User: A tyrosine sits at the heart of this site, between a charged stretch and a hydrophobic patch. The target is the DNA-directed RNA polymerase subunit sigma from Paenibacillus, and the design is a 64-residue minibinder.

Target sequence: MELSSPGERQQKQQFIEAIVAKVQEGDDEAFAILIHHFERQMYSYCYYLLTNREEAEDALQEIFLQAYRNLNQYIQNTNFSAWLYKIAYNHSMNVLKKRKRWYRLLLRSREIAPNPVPINHAAIIENMLELLTVEERHILLLRAVEQYSFTDIADIMGSNPAAIRKKYERLRAKIRNNDKEVFANGEMVQPN

Starting binder: SLDEAQVKIDNKMADFKLLYGVGYSDDELLKILEASKPYFSEDSYKELEEAYEKFMESQKEKNQ

Backbone model:
């Protein structure tokens, strides 16, 4: 997972768009290049969105299958990675909707709910994600982990950059307020 | 392919990026990095440190 200079990112995007064009023209074996390029970052995205390793592995496979089946709908040079994340978000929403239905069916007599884990760094991430809606998790992951601009995120989500920026600042504030409670011994946490 | 060691590094780097994105300080992140050492092999931890340093350097360039 390496960060690249702007020129290197543009070259990588141009390479990916060329591979996509080859697959659209019938070179189906070239699709494996796209899988190998995106699989690690896409797995990480699915894992943080779904918070379940097995579901993230399943989602990864289904997302690439859907991308392959629908590749002829992708308009060349409009940002393939953003298109792929739109598929990933939509699929993950369906997984979570199904999960919520199953939880309601299973929790009718006595609830055995997940308890907050002890304070450690894994618990911090889990508690942070639990405060957020799925939409907020999506925005946070695209912005903080994938380093998309607010313009790019808006294009992915069918929104506008100002609205996305506002939602991002609100979710940061939500997390900051919760962190004050978690850091009781430190009295205050001042985000920069 | 999904290599378990690389997935572990990638997930830990995603943790750092999330925490940085919501406002954790350099000092707080460094403490988390150092606390992570027992959970990684020596080679994986070095790789994690290198990825962490590249990320933090890239963020300085954006803030300039």
């Amino acid at each position: 997972m390496e960060l690249s200079s702007p020129g290197e990112r543009q070259q990588k995007q141009q390479f990916i768009e060329a591979i996509v064009a080859k697959v659209q023209e019938g070179d189906d074996e070239a699709f494996a290049i796209l899988i190998h390029h995106f699989e690690r970052q896409m797995y990480s995205y699915c894992y943080y969105l779904l918070t379940n390793r097995e579901e993230a592995e399943d989602a990864l496979q289904e997302i690439f299958l859907q991308a392959y089946r629908n590749l002829n709908q992708y308009i060349q040079n409009t940002n393939f990675s953003a298109w792929l994340y739109k598929i990933a978000y939509n699929h993950s929403m369906n997984v979570l909707k199904k999960r919520k239905r199953w939880y309601r069916l299973l929790l009718r007599s006595r609830e055995i709910a997940p308890n907050p884990v002890p304070i450690n760094h894994a618990a911090i991430i889990e508690n942070m994600l639990e405060l957020l809606t799925v939409e907020e998790r999506h925005i946070l992951l695209l912005r903080a982990v994938e380093q998309y601009s607010f313009t790019d995120i808006a294009d992915i989500m069918g929104s506008n950059p100002a609205a996305i920026r506002k939602k991002y600042e609100r979710l940061r504030a939500k997390i900051r307020n919760n962190d004050k409670e978690v850091f009781a011994n430190g009295e205050m946490v001042q985000p920069n | 392919s999904l290599d378990e060691a690389q997935v572990k590094i990638d997930n830990k780097m995603a943790d750092f990026k999330l925490l940085y994105g919501v406002g954790y300080s350099d000092d707080e992140l460094l403490k988390i990095l150092e606390a992570s050492k027992p959970y990684f092999s020596e080679d994986s931890y070095k790789e994690l440190e290198e990825a962490y340093e590249k990320f933090m350097e890239s963020q300085k360039e954006k803030n300039q």

How do the two fit together?

Expert: All structures and outcomes here are model predictions, so experiments could show something different. The tyrosine is the target's Y48, and the binder's first helix meets it with N11, A14, D15 and L18. Toward the binder's N-terminus, E4 and D10 form salt bridges with target R53 and R40. In the other direction, binder L18 and V22 rest on a patch that includes target M128 and L140. Each trial is compared with the parent sequence, the best design up to that point.

User: What does I32M+E53N do?

Expert: It ranks better and becomes the parent sequence. Neither original residue holds a steady contact with the target. Afterward M32, in the second helix, only grazes target Q190, and N53, in the third, still has no partner. These contacts do not explain the gain.

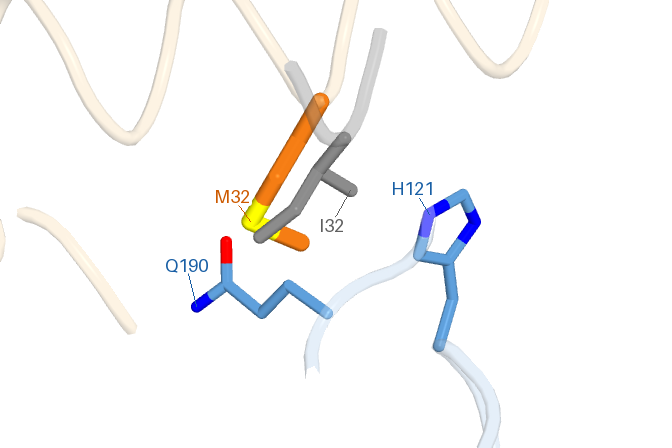
I32M with target H121 and Q190, showing the old side chain in gray, the new one in orange and target residues in blue. Throughout, dashed lines are the polar contacts of just the one model drawn; the text counts only contacts that most of the models share.

User: How about Q6W?

Expert: Predicted affinity is lower, so the substitution is dropped. Tryptophan lies against target R40 as glutamine does, but the binder shifts. Its D15 gains a hydrogen bond to target H121, while its L2 leaves R40 and its Q59 loses a hydrogen bond to target Q147. The bulky ring may be hard to fit without disturbing other contacts.

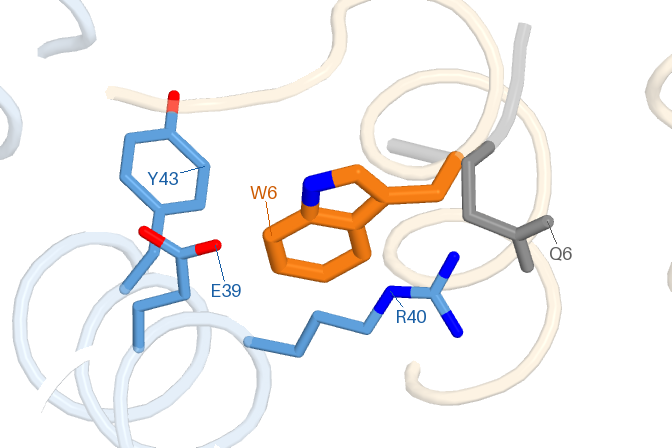
Q6W with target E39, R40 and Y43.

User: What happens with L2H+L18A?

Expert: This ranks far worse, and the parent sequence stays. Binder L2 lies against target E39, R40 and Y43, whereas histidine finds no lasting contact. Binder L18 reaches target Y48, M128, L140, L141 and V145, of which alanine keeps only Y48 and L140. Lost nonpolar packing is a likely cause, though either position could be responsible.

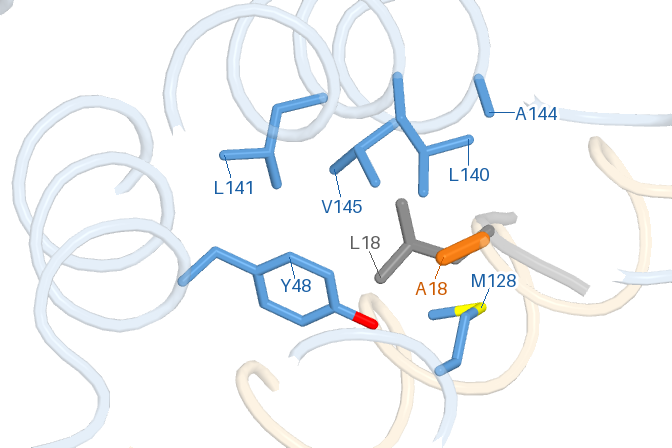
L18A with target Y48, M128, L140, L141, A144 and V145.

User: And L19I+V22W?

Expert: By the model, it is far less likely to bind, and it is set aside. In the parent sequence, L19 touches target I125, and V22 fits against target M128, L140 and I175. The variant cannot be placed reliably, so its contacts are unknown. Tryptophan might crowd the patch, or the β-branched isoleucine might suit the helix less well.

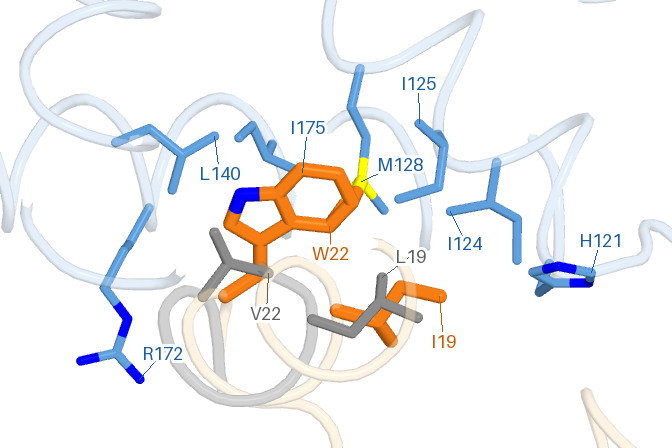
L19I+V22W with target I125, M128, L140 and I175.

User: What comes of K12Q+D15P?

Expert: The pair is expected to make a much weaker binder and is not kept. Position 12 has no steady partner either way. Binder D15 hydrogen-bonds to target Y48, and proline gives up that bond while still touching Y48 and target I125. Proline also lacks the backbone NH that a helix relies on, so it may distort the main binding helix.

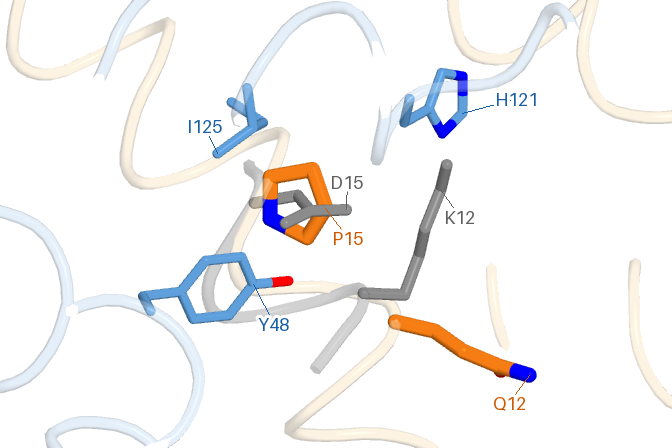
K12Q+D15P with target Y48, H121 and I125.

User: What about Q6D?

Expert: Predicted affinity is about the same, so the parent sequence keeps Q6. Aspartate stays against target R40 and adds a salt bridge to it. Binder D10 already pairs with that arginine, which may leave little for another negative charge to gain.

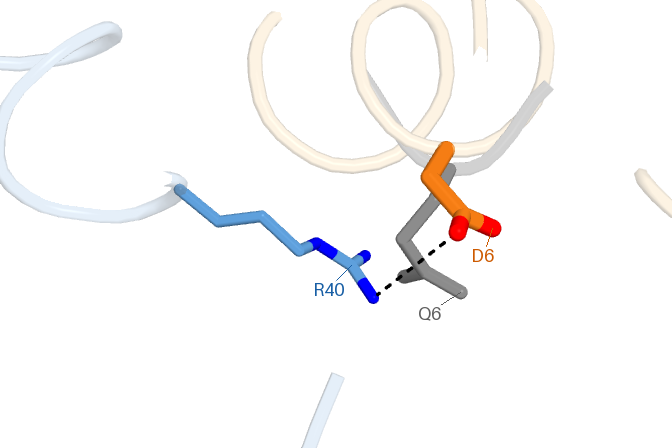
Q6D with target R40.

User: How does Q6W+D15Y fare?

Expert: It ranks far worse and is discarded. W6 only brushes target R40, and Y15 lies on target H121 and I125 without aspartate's hydrogen bond to Y48. The binder shifts, gaining a salt bridge from its E28 to target R176, but its D10 loses the bridge to R40 and its L18 leaves target M128. Since Q6W alone costs less, D15Y probably adds to the damage.

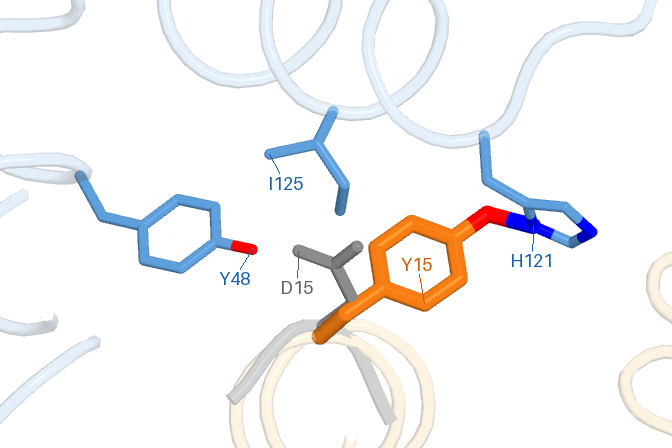
D15Y with target Y48, H121 and I125.

User: What does K54E do?

Expert: The ranking is essentially unchanged, and K54 stays. This third-helix lysine only skims target E2 and S4, and glutamate has no steady contact. Charge seems to matter little at so peripheral a position.

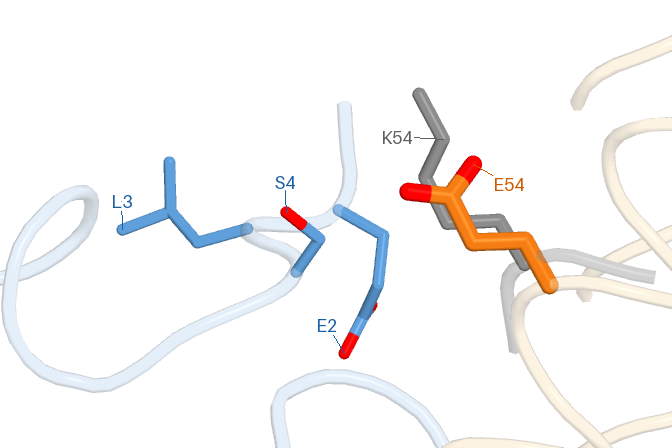
K54E with target E2, L3 and S4.

User: And Q6E+N11L?

Expert: By the model, it is about as likely to bind as the parent sequence, which stands. E6 adds a salt bridge to target R40. L11 keeps asparagine's backbone hydrogen bond to target Y48 and spreads over target Y43, S44, Y47 and Y48. Elsewhere, binder Q59 loses its bond to target Q147. A fuller-looking interface does not always rank better.

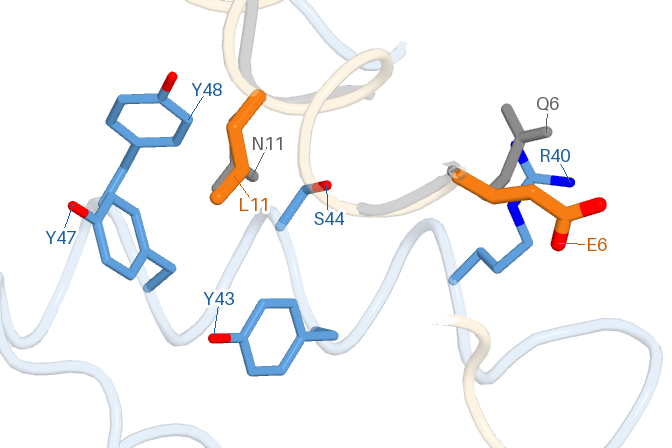
Q6E+N11L with target R40, Y43, S44, Y47 and Y48.

User: What happens with E28P?

Expert: Predicted affinity is far lower, so E28 is retained. That glutamate has no steady target contact, yet with proline the model finds no dependable binding arrangement. Proline may disturb the second helix, and with it the fold that supports the binding face.

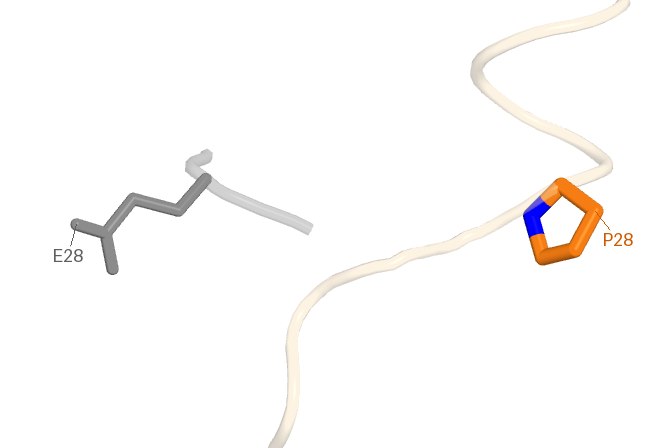
E28P, with the variant laid onto the earlier design's pose and no target residue near enough to draw.

User: How about A35E?

Expert: This is expected to be a stronger binder, and it becomes the parent sequence. Alanine makes no lasting contact from the second helix, while the longer, polar glutamate hydrogen-bonds to H121 in a target loop. Binder K12 also gains a hydrogen bond to that histidine, and binder M32 settles against it. Engaging this loop plausibly accounts for the gain.

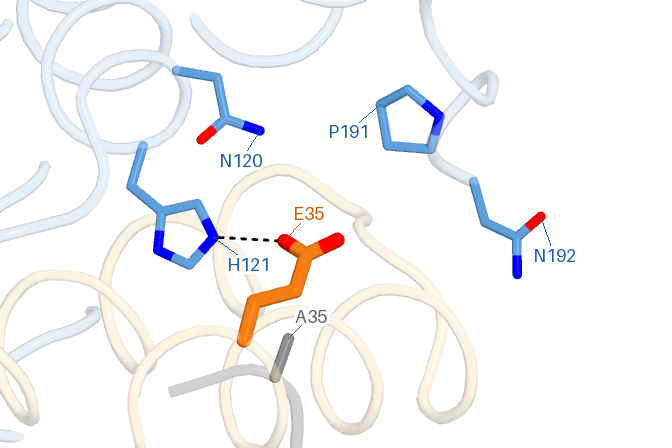
A35E with target N120, H121, P191 and N192.

User: What comes of D27E+K54L?

Expert: It ranks far worse and is not carried forward. Position 27 has no steady partner before or after, and leucine loses only K54's faint touch on target E2. Binder K12 also loses its bond to target H121, but the contacts hardly explain so large a drop.

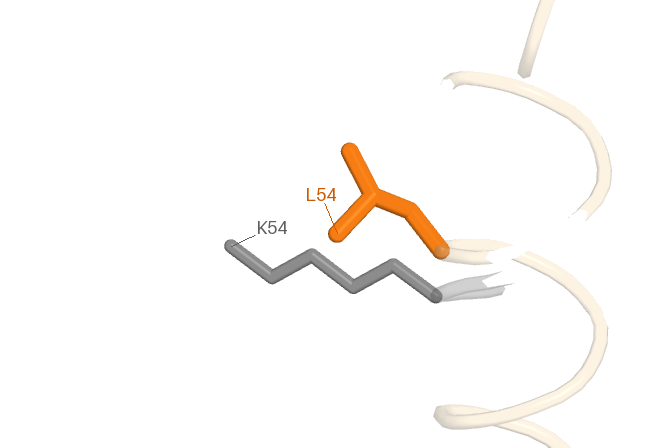
K54L, with the old binder laid onto the new pose and no target residue near enough to draw.

User: What about M32I+E35A, which restores two starting residues?

Expert: Predicted affinity is lower, so M32 and E35 remain. Isoleucine still lies against target H121, but alanine scarcely reaches it and cannot make glutamate's hydrogen bond. This fits a useful role for E35, although methionine's share is not isolated.

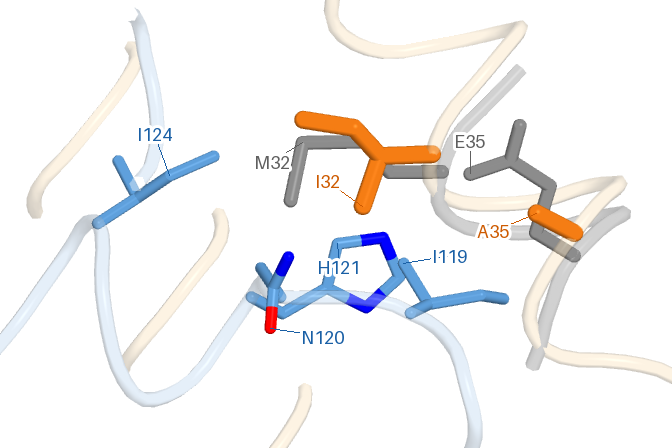
M32I+E35A with target I119, N120, H121 and I124.

User: How does N11L+L18M fare?

Expert: The model finds it more likely to bind, making it the new parent sequence. L11 trades asparagine's hydrogen bond to target S44 for packing against target Y43, S44, Y47 and Y48, and keeps the backbone bond to Y48. M18 holds leucine's contacts with target Y48, M128, L140 and L141, but not V145. Leucine may suit the tyrosine-rich surface, and flexible methionine the adjoining patch. Neither gets sole credit, particularly as N11L brings no gain when paired with Q6E.

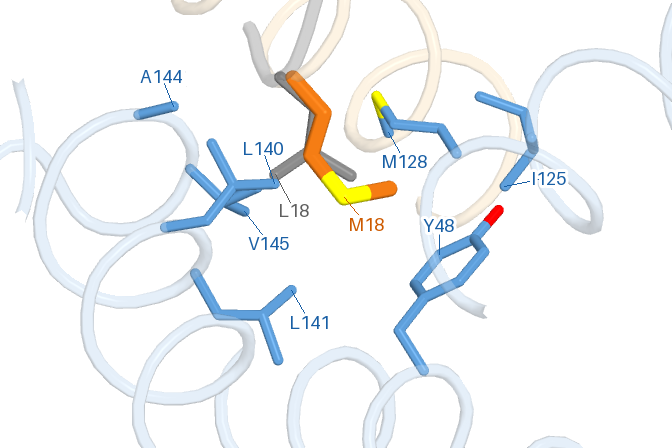
L18M with target Y48, M128, L140, L141 and V145.

User: What does V22W+Y24K do?

Expert: It is expected to be a far weaker binder, and the parent sequence holds. W22 keeps valine's contacts with target M128 and I175 and adds I125 and L140, but no longer lies against R172. In the binder's loop, K24 meets target F183 in place of tyrosine's glancing contacts. Binder M18 loses target M128, and binder G21 loses its backbone hydrogen bond to target Y168. Both trials containing V22W fare badly, which suggests crowding, though neither tests it alone.

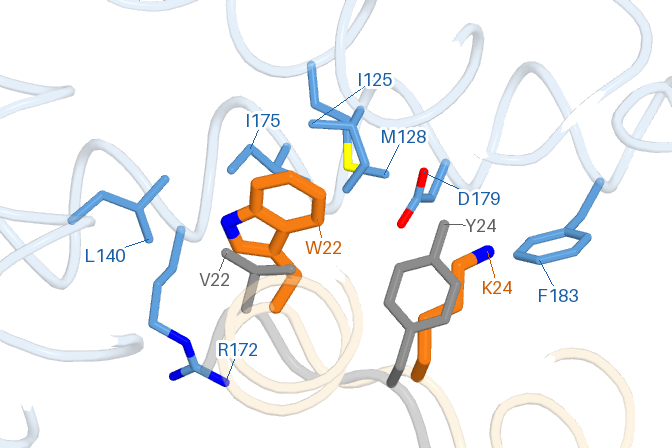
V22W+Y24K with target I125, M128, L140, R172, I175 and F183.

User: And L2M+M18F?

Expert: That pair ranks far worse and is dropped. M2 keeps target E39 and Y43 and adds R40 and L60. F18 gains target I125 and L129 but leaves L141. Nearby, binder L11 stops packing against target Y48, and binder A14 parts from target V145. The rigid ring may unseat its neighbors, though L2M could also contribute.

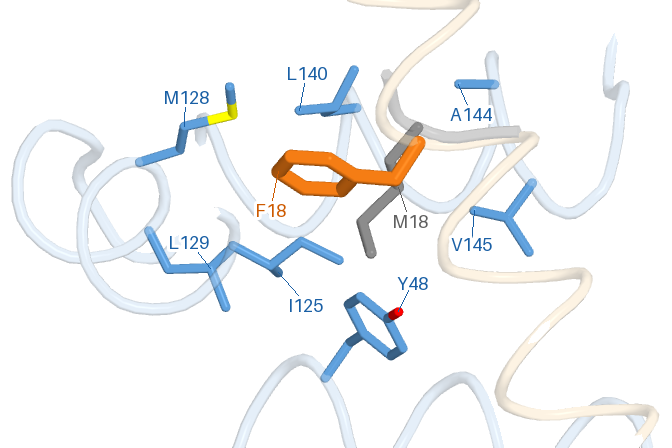
M18F with target Y48, I125, M128, L129, L140 and V145.

User: What happens with L2F+K54F?

Expert: Predicted affinity is lower, and neither substitution is kept. F2 adds target R40 and L60 to leucine's contacts, while position 54 has no steady partner either way. Binder D15 gains a hydrogen bond to target H121, but binder E35 loses its own, and binder Q59 loses its bond to target Q147. Those losses may outweigh the extra packing.

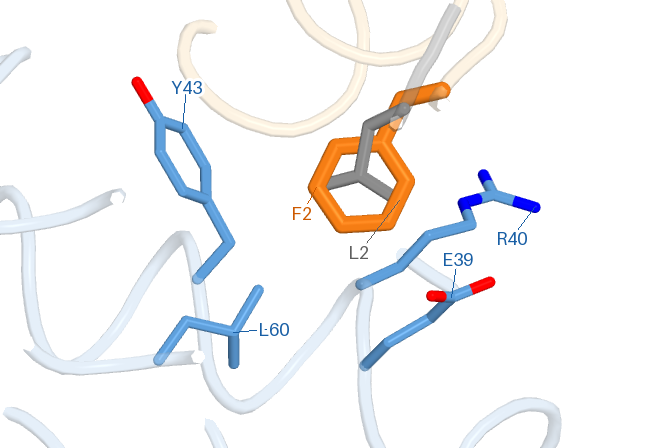
L2F with target E39, R40, Y43 and L60.

User: Which design is best overall?

Expert: The one carrying N11L+L18M+I32M+A35E+E53N. It ranks far better than the start, and its interface is predicted with confidence.

Final binder: SLDEAQVKIDLKMADFKMLYGVGYSDDELLKMLEESKPYFSEDSYKELEEAYNKFMESQKEKNQ

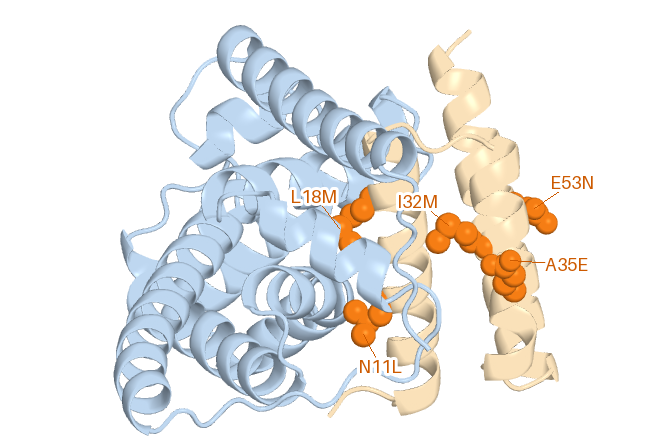
The whole final complex, with the target in pale blue, the binder in pale orange and side chains that differ from the start as orange spheres.

User: So what does this target want from a binder?

Expert: The predictions favor an unbroken first helix laid across target Y48, with moderately sized nonpolar side chains: binder L11 on the tyrosine-rich surface, and binder M18, L19 and V22 on the hydrophobic patch. Polar contacts surround these. Binder D15 hydrogen-bonds to target Y48, the backbone of binder G21 bonds to target Y168 and R172, and the binder's acidic E4 and D10 pair with target R53 and R40. On the second helix, glutamate at 35 reaches target H121, and it is the only substitution to improve the ranking on its own.

The predictions disfavor proline within the helices and tryptophan at binder position 6, where an acidic residue is tolerated. Less certainly, since the evidence comes from paired substitutions, they also disfavor alanine or phenylalanine at 18, tryptophan at 22, and replacing binder L2 or D15.